The target was a SnoaL-like domain-containing protein from Sphingobacterium, and the binder was a nanobody of 117 residues. Both chains were numbered sequentially from their first residue, so the nanobody positions do not follow an antibody numbering scheme.

Target sequence: MKPTVPTYCGNSPKMQLIADFNLAFAAGDIQKVLSYVHDDIQWEMLGDQIITGHEAIAAFIKEHANLQVVSWEVEDILSHGRLGSARGTVQLDKQTIYFADFYTFTSTAANAKIKKIKTLAISKTLQKGILPGF

Starting nanobody: QVQLQESGGGLVQAGGSLRLSCKASGITDSINRRTWYRQAPGKERELVALIYRSGDTETVDSVKGRFTISRDNVQNTVYLEMNNLKPEDTAVYYCNAKDWMVPAQYWGQGTQVTVSS

Here is the predicted structure of the unmutated complex.
């Protein structure tokens, strides 16, 4: 599996950092992932849990290393000041996960590290079509 | 749809053993954690042991060395082996399955464990 990111991310240091972070995460490259995040990183899975610190991030990546990922596409990477966002799609064998991540950096500096991530995600599995709102 | 069913509970003398089972159907690729919780009367539900997709396990200190969580991937069943049971272990035991990226988790209906002195 080869993860993908938008080609325009080189227009901004923070957009490129978000792209590189997502590529490293999708590759299971723990050391590289940790190089982009602050020691006090907080990753909130909204509606679920908060993962805090480098040890917890590393454990999270290891836990998911055995999943059979068909594709990992990261899209709509944007940044503004200390803030950034990305969304994307992880395709598994019979399940699709759609995610949106919101980043807060330690500062506006080009080399600032990720201090917080907030993630929204939904899952779609094989089932009969369901009309929205009903 | 993910469905969980516990079994194996019952009445046992202190010092005895039980093995709880949690059979699952509809487990999806993104389920990353299976967990046993327990709830004694008048108390809050507490975590007992968990097993990750990787096979790594964690057990709370109060049952460490006495309880072991394990999994059979062929039968989609998670077990809790409980040894040297104490009256304090009396509770309804619930199994839980948790998704790795979405706010989704699933509960069984529970199985009663009663440890008499």
């Amino acid at each position: 599996m080869k993860p993908t990111v938008p080609t325009y991310c080189g227009n901004s240091p923070k957009m490129q950092l978000i792209a590189d972070f997502n590529l490293a995460f999708a590759a299971g490259d723990i050391q590289k992932v940790l190089s982009y995040v602050h020691d006090d990183i907080q990753w909130e899975m909204l509606g679920d849990q908060i993962i805090t610190g480098h040890e917890a991030i590393a454990a999270f990546i290891k836990e998911h290393a055995n999943l059979q990922v068909v594709s990992w596409e990261v899209e709509d990477i944007l940044s503004h000041g200390r803030l950034g966002s990305a969304r994307g799609t992880v395709q598994l064998d019979k399940q699709t996960i759609y995610f949106a991540d919101f980043y807060t950096f330690t500062s506006t500096a080009a080399n600032a590290k990720i201090k917080k991530i907030k993630t929204l995600a939904i899952s779609k599995t094989l089932q009969k079509g369901i009309l929205p709102g009903f | 749809q993910v469905q969980l069913q516990e079994s194996g509970g019952g009445l046992v003398q202190a010092g005895g053993s039980l093995r709880l089972s949690c059979k699952a159907s509809g487990i999806t690729d993104s389920i990353n954690r299976r967990t046993w919780y327990r709830q004694a009367p008048g108390k809050e539900r507490e975590l007992v042991a968990l097993i990750y997709r990787s096979g790594d396990t964690e057990t709370v200190d109060s049952v460490k060395g006495r309880f072991t969580i394990s999994r059979d991937n062929v039968q989609n069943t998670v077990y809790l082996e409980m040894n040297n049971l104490k009256p304090e272990d009396t509770a309804v035991y619930y199994c839980n399955a948790k998704d790795w990226m979405v706010p989704a988790q699933y509960w069984g209906q529970g199985t009663q464990v009663t440890v008499s002195s």

The starting design had no confidently predicted placement on the target, so none of its contacts could be described. Residues 27 to 33 lay in its first binding loop (CDR1), 52 to 56 in the second (CDR2) and 98 to 103 in the third (CDR3). Structures and outcomes alike were computed, not measured: each effect came from comparing how a structure prediction model scored the interfaces. Changes were made two at a time to the best design so far, called the incumbent, so each outcome belongs to the pair. The starting design was the first incumbent.

Carrying T to S at position 28 and D to I at position 29, the complex with the target was predicted to be less stable than the incumbent's. The incumbent was kept. Both changes fell in CDR1, the second replacing an acidic side chain with a greasy one. Neither the old nor the new residues had a confident placement, so the contacts could not explain the loss.

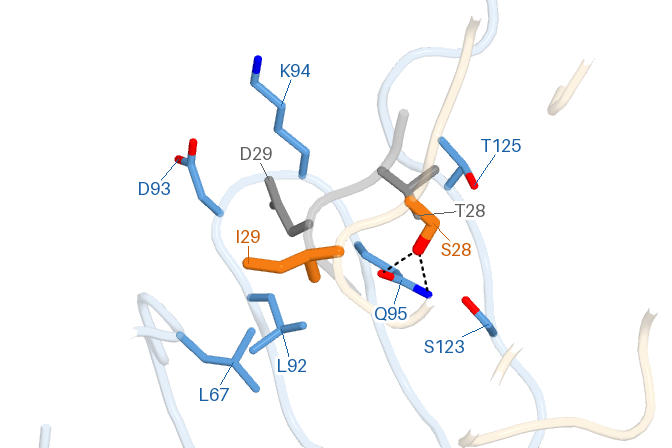
Close-up of T to S at position 28 and D to I at position 29, with the old side chains in gray, the new ones in orange and target residues L67, L92, D93, K94, Q95, S123 and T125 in blue. Throughout, dashed lines are the polar contacts of just the one model drawn; the description keeps to bonds found in a majority of the models.

With D to R at position 29 and N to L at position 32 applied to the incumbent, binding was expected to go down, and the pair was set aside. The first change reversed a charge in CDR1 and the second swapped a polar side chain for a hydrophobic one. Again, neither version was placed confidently, and the cause stayed open.

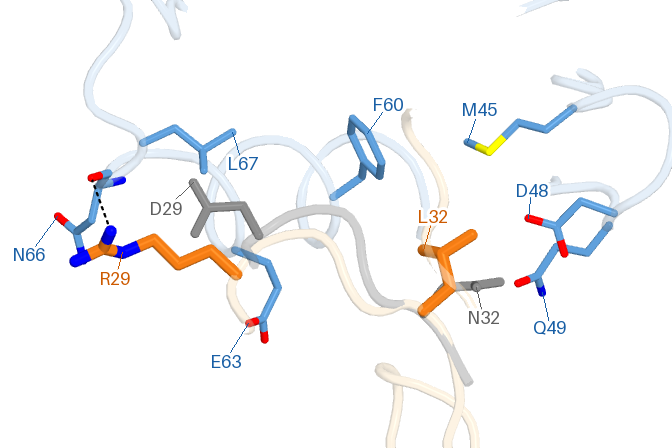
Close-up of D to R at position 29 and N to L at position 32, with the old binder laid onto the new pose and target residues M45, D48, Q49, F60, E63, N66 and L67.

The predicted affinity of the design with T to I at position 28 and W to F at position 100 was maintained, at about the incumbent's level. The incumbent stayed in place. The CDR3 change kept an aromatic ring but made it smaller. Without a confident pose on either side, this result said little about what either residue did at the interface.

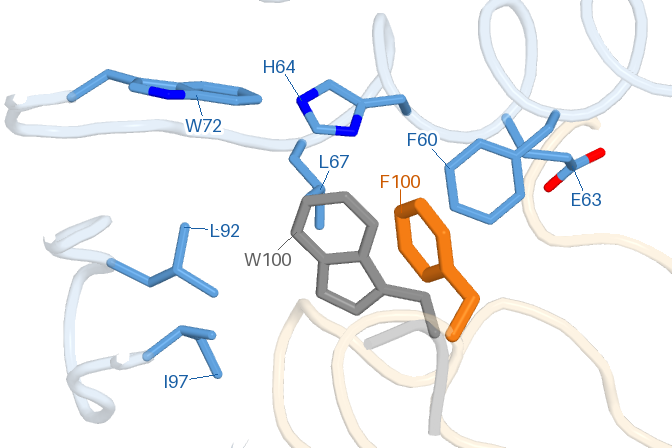
Close-up of W to F at position 100, with target residues F60, E63, H64, L67, W72, L92 and I97.

Versus the incumbent, the design with S to N at position 30 and Y to M at position 52 was probably the weaker binder, by prediction, and it was not carried forward. The CDR1 change enlarged a small polar residue, while the CDR2 change removed an aromatic ring. No reliable contacts were available before or after to show which mattered.

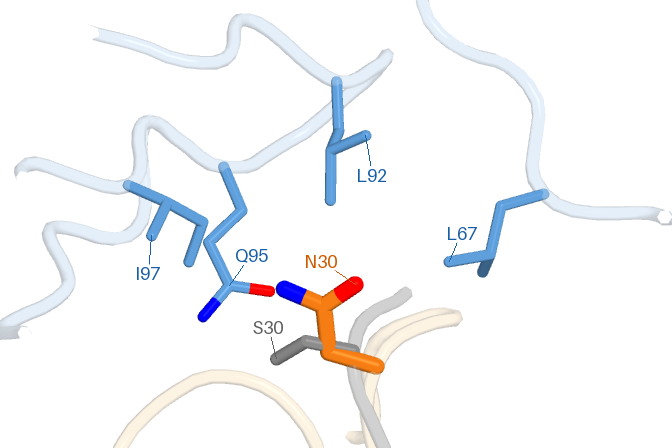
Close-up of S to N at position 30, with target residues L67, L92, Q95 and I97.

With the incumbent as the baseline, D to E at position 99 and M to L at position 101 were predicted to raise affinity for the target by a large margin. This design became the new incumbent. Both positions were in CDR3, and both now had confident contacts: E99 hydrogen-bonded to the target's Q95, and L101 packed against M45, F60 and A121. A plausible reading is that the acidic side chain suited polar Q95 while leucine suited a largely hydrophobic patch. The starting pose was too uncertain for a contact-by-contact comparison.

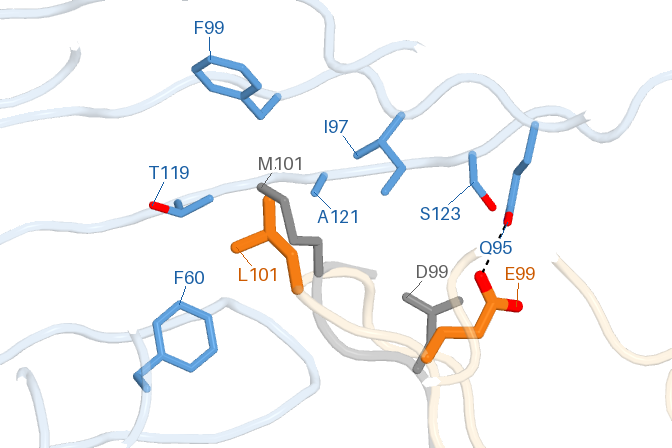
Close-up of D to E at position 99 and M to L at position 101, with target residues F60, Q95, I97, F99, T119, A121 and S123.

Carrying S to K at position 54 and E to S at position 99, the complex was predicted to be about as stable as the incumbent's, which was retained. In CDR2, S54 had made only slight contact with N66, whereas K54 packed on A65 and N66, its side chain hydrogen-bonding to the backbone of A65 and its own backbone to N66. In CDR3, S99 lost the bond that E99 had made to Q95. Y52 also gained packing on N66, and V102 on I97. Gains at one loop may have offset the loss at the other.

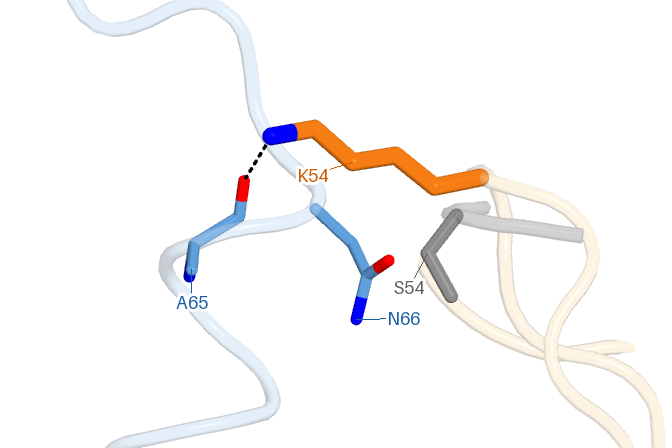
Close-up of S to K at position 54, with target residues A65 and N66.

With N to V at position 32 and S to H at position 54 applied to the incumbent, binding was expected to go up, and this design became the incumbent. N32 had hydrogen-bonded to E63; V32 instead packed on E63 and L67. H54 packed on K62, where S54 had only grazed N66. Elsewhere, D56 formed a salt bridge with K62 and W100 gained packing on V90, although L101 no longer packed on M45. The improvement was consistent with valine's hydrophobic side chain suiting L67, but the pair was not separated.

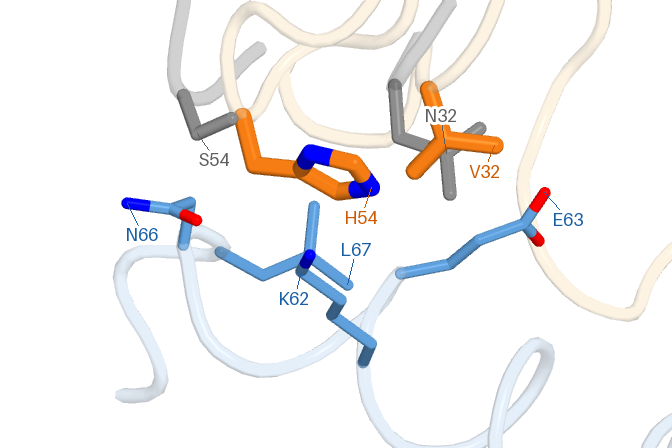
Close-up of N to V at position 32 and S to H at position 54, with target residues K62, E63, N66 and L67.

The predicted affinity of the design with D to V at position 29 and P to L at position 103 decreased sharply, and the incumbent stood. D29 had packed on L92, K94 and Q95, with its side chain hydrogen-bonding to the backbones of D93, K94 and Q95 and its backbone to Q95. P103 had packed on G47 and D48. Neither replacement had a confident placement. Valine cannot form side-chain hydrogen bonds, which may have contributed.

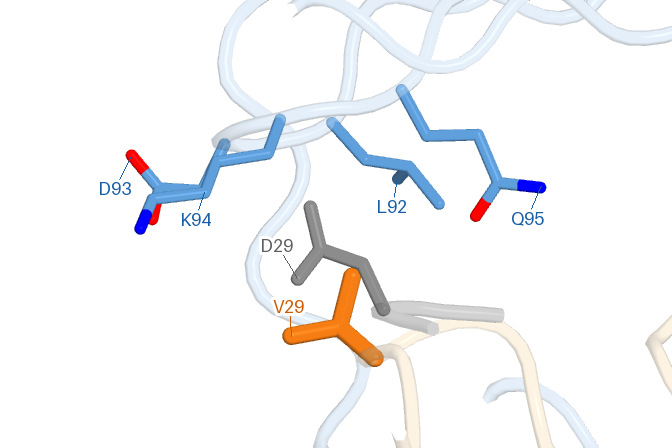
Close-up of D to V at position 29, with target residues L92, D93, K94 and Q95.

Versus the incumbent, the design with S to A at position 30 and P to L at position 103 was probably much the weaker binder, by prediction, and was dropped. A30 kept the backbone hydrogen bond to Q95 but lost the one made by the serine side chain. L103 still packed on G47 and D48, as P103 had. D29 lost its packing and hydrogen bonds to Q95, while T28 gained packing and a hydrogen bond there and L101 regained packing on M45. Alanine's lack of a polar group could account for part of the drop, but hardly its full size.

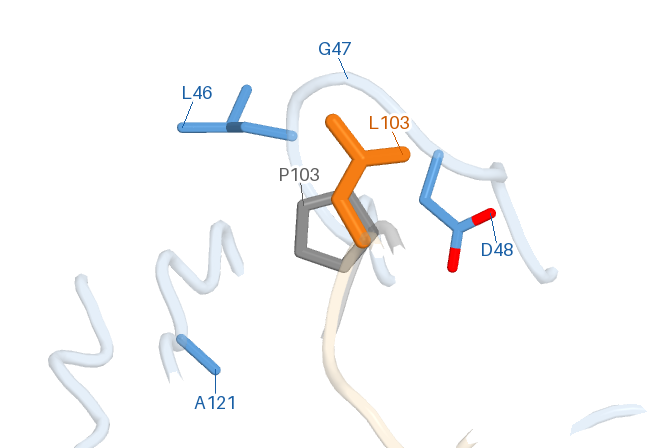
Close-up of P to L at position 103, with target residues L46, G47, D48 and A121.

With the incumbent as the baseline, T to I at position 28 and L to M at position 101 were predicted to keep affinity for the target at about the same level. No replacement was made. I28 kept a slight contact with Q95 but lost the one T28 had with T125. L101 had packed on F60, T119 and A121; M101 packed on F99 instead. I27 gained packing on K94 and Q95, and Q1 a hydrogen bond to Q95, while D29 lost its backbone bond to Q95 and P103 its packing on G47. Both residues at position 101 were hydrophobic, which may explain the tolerance.

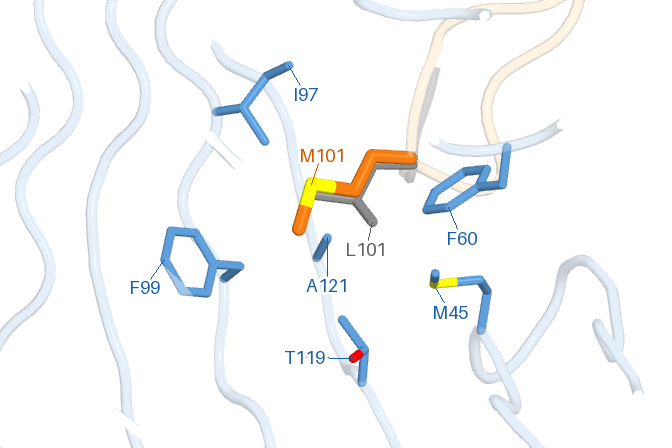
Close-up of L to M at position 101, with target residues M45, F60, I97, F99, T119 and A121.

Carrying T to L at position 28 and V to T at position 102, the complex was predicted to be more stable than the incumbent's, and this design took over as incumbent. L28 itself made only slight contact with Q95, and T102 packed on A121 and I122 just as V102 had. The neighboring I27, however, gained packing on K94, Q95 and T125, while D29 lost its hydrogen bonds to Q95. The added packing may have helped, though the direct contacts of the changed residues did not explain the gain.

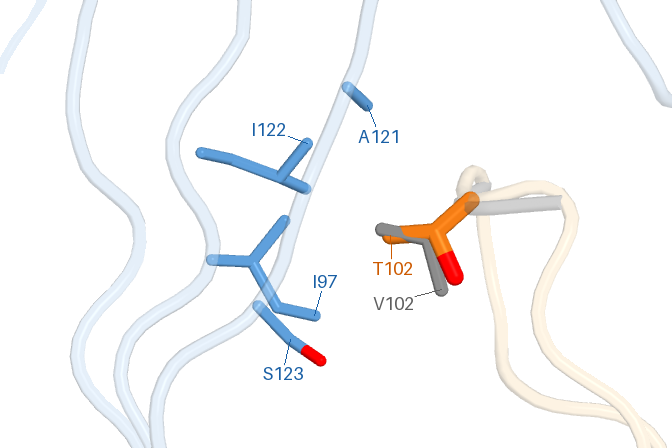
Close-up of V to T at position 102, with target residues I97, A121, I122 and S123.

With E to I at position 99 and W to F at position 100 applied to the incumbent, binding was expected to go down steeply, so the incumbent remained. E99 had hydrogen-bonded to Q95 and S123; I99 merely brushed Q95. W100 had packed on F25, F60, H64, L67, W72, V90 and I97, and F100 kept only H64, L67 and I97. S30 also lost its backbone bond to Q95 and D29 its packing there, outweighing new packing by Q1 on T125 and H54 on E63. The likely reason was that isoleucine could not replace the polar contacts, nor the smaller phenylalanine ring the full packing.

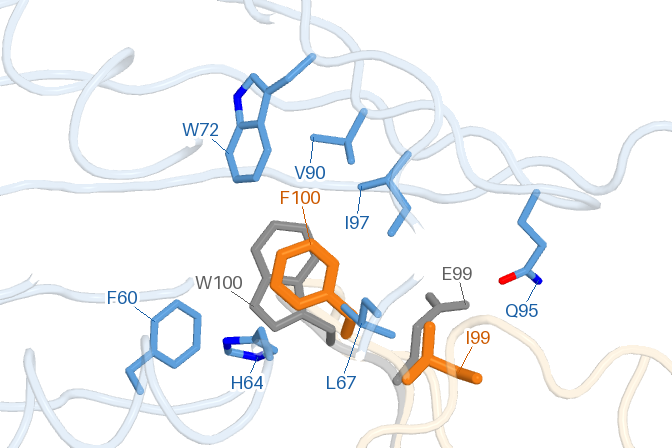
Close-up of E to I at position 99 and W to F at position 100, with target residues F60, H64, L67, W72, V90, Q95 and I97.

The predicted affinity of the design with K to M at position 98 and L to H at position 101 decreased by a large amount, and the pair was rejected. K98 had formed a salt bridge with D48, and L101 had packed on F60, F99, T119 and A121. Neither new residue was placed with confidence. Methionine carries no charge to pair with D48, and histidine is more polar than leucine, so both changes probably suited their surroundings less well.

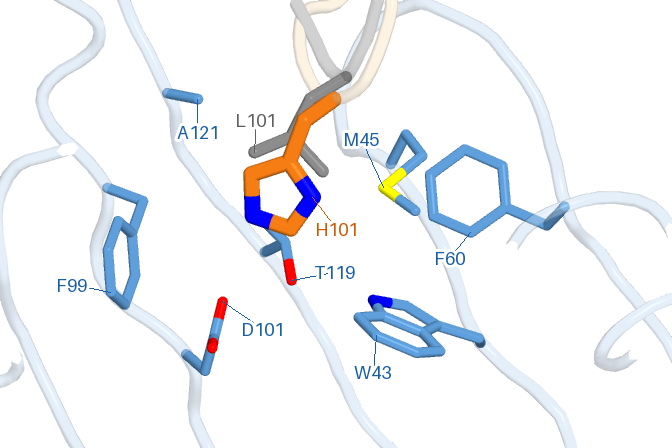
Close-up of L to H at position 101, with target residues W43, M45, F60, F99, D101, T119 and A121.

Versus the incumbent, the design with R to P at position 53 and E to T at position 99 was probably far the weaker binder, by prediction; the incumbent was kept. R53 had packed on N66 and L67, its side chain hydrogen-bonding to the backbone of N66. P53 packed on E63 and N66 without that bond, and T99 made no steady contact in place of the bonds from E99 to Q95 and S123. D29 gained hydrogen bonds to Q95, but I27 lost packing and S30 a backbone bond there. Loss of the two polar side chains' bonds was a likely factor.

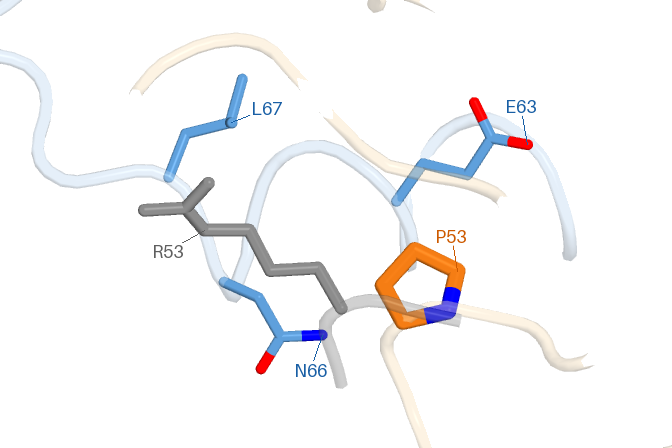
Close-up of R to P at position 53, with target residues E63, N66 and L67.

With the incumbent as the baseline, R to G at position 53 and P to F at position 103 were predicted to lower affinity for the target greatly, and neither was carried forward. G53 kept only a backbone hydrogen bond to N66. P103 had packed on G47 alone, whereas F103 packed on M45, D48, Q49, I51 and F60. Yet K98 exchanged its salt bridge with D48 for a hydrogen bond to Q49, and L101 lost packing on T119. New hydrogen bonds from Q1 and D29 to Q95 did not compensate. The bulky ring may have disturbed neighboring contacts.

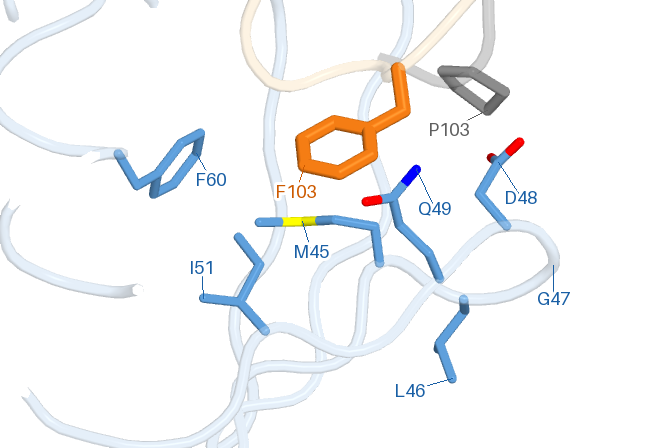
Close-up of P to F at position 103, with target residues M45, L46, G47, D48, Q49, I51 and F60.

Carrying D to L at position 29 and R to H at position 53, the complex was predicted to be much less stable than the incumbent's, which held its place. D29 had packed on L92, K94 and Q95 and hydrogen-bonded to the backbones of D93 and K94, despite lying near the like charge of D93. L29 packed only on D93. H53 packed on N66 but lost the bond to its backbone and the contact with L67. I27 also lost its packing on K94, Q95 and T125, while L28 gained some on Q95. Leucine's inability to form side-chain hydrogen bonds probably contributed.

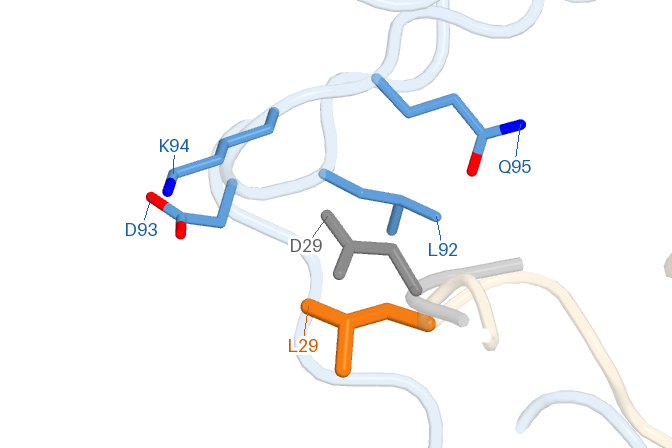
Close-up of D to L at position 29, with target residues L92, D93, K94 and Q95.

With H to S at position 54 and T to Y at position 102 applied to the incumbent, binding was expected to go down markedly, and the incumbent was retained. S54 gave up packing on K62 for a slight contact with N66. Y102 gained hydrogen bonds to Q95 and S123 and packed on I97, A121 and S123, but lost I122. Packing also disappeared between I27 and Q95, V32 and L67, and Y52 and E63, while D29 gained a bond to the backbone of Q95. Tyrosine's extra bulk may have cost more than its own contacts returned.

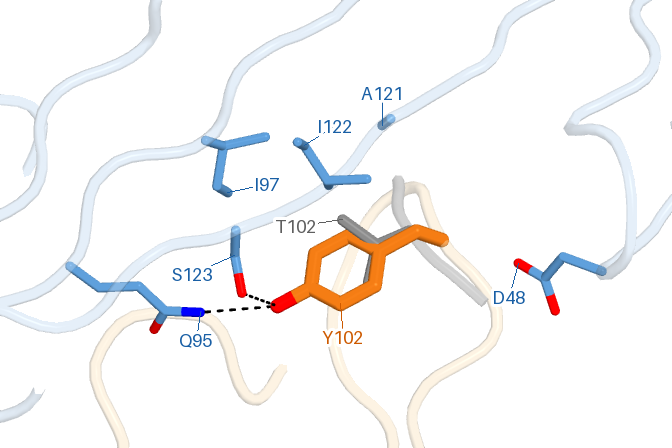
Close-up of T to Y at position 102, with target residues D48, Q95, I97, A121, I122 and S123.

The predicted affinity of the design with V to Y at position 32 and R to H at position 53 decreased, and it was not adopted. Y32 packed on E63 but no longer on L67. H53 retained packing on N66 and L67 and the hydrogen bond to the backbone of N66. Elsewhere, R33 lost its salt bridge with E63 and W100 its packing on V90, while H54 gained packing on E63 and D29 a bond to the backbone of Q95. The larger tyrosine may have disturbed the charged pair beside it.

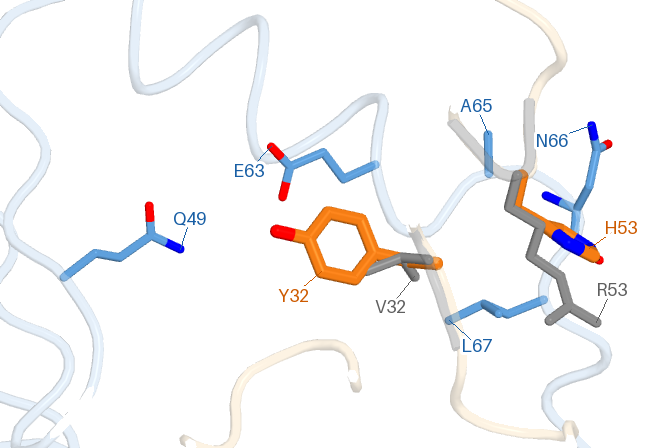
Close-up of V to Y at position 32 and R to H at position 53, with target residues Q49, E63, A65, N66 and L67.

The overall best was therefore the design that introduced L28 and T102, which also carried V32, H54, E99 and L101. It was predicted to bind far better than the starting design, with a confident interface.

Final nanobody: QVQLQESGGGLVQAGGSLRLSCKASGILDSIVRRTWYRQAPGKERELVALIYRHGDTETVDSVKGRFTISRDNVQNTVYLEMNNLKPEDTAVYYCNAKEWLTPAQYWGQGTQVTVSS

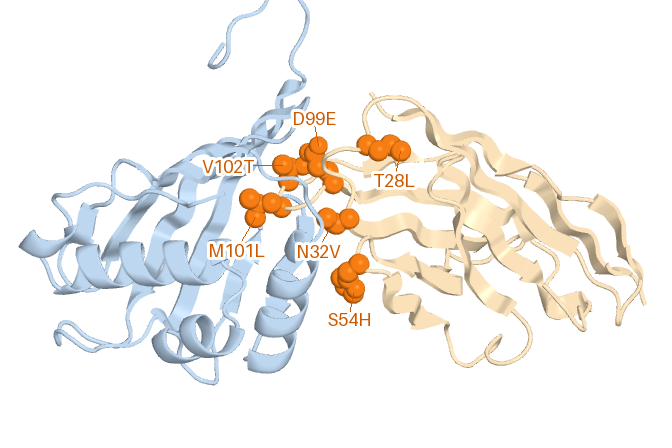
The whole final complex, with the target in pale blue, the binder in pale orange and the side chains that differ from the start as orange spheres.

The predictions favored a CDR3 that combined a hydrophobic core with polar edges. W100 filled the pocket formed by F25, F60, H64, L67, W72, V90 and I97. A large aromatic side chain was favored there, although phenylalanine had appeared neutral in the poorly placed starting design. Position 101 favored leucine, tolerated methionine and fared badly with histidine. At its flanks, K98 matched acidic D48, and E99 bonded to Q95 and S123. Isoleucine and threonine at 99 came with large losses, but serine came out even beside K54, so glutamate was favored, not shown to be essential. T102 was compatible with A121 and I122, and tyrosine there was not favored. P103 was best left alone, since every pair that replaced it did much worse, even when contacts increased.

CDR1 and CDR2 framed this core. Small, hydrophobic V32 suited E63 and L67 better than tyrosine appeared to, while R33 and D56 paired with E63 and K62. Position 28 accepted isoleucine or leucine, with little direct contact. D29 and S30 supplied polar contacts around D93, K94 and Q95, and no pair replacing either was an improvement. R53 was likewise worth keeping for N66 and L67, and H54 for K62, although lysine at 54 was also tolerated. For this target, the predictions favored keeping the aromatic anchor, matching the charges around it, and avoiding bulk at 102 and 103 or the loss of polar side chains at 29, 30 and 53. Because changes always came in pairs, the contribution of each position remains an inference.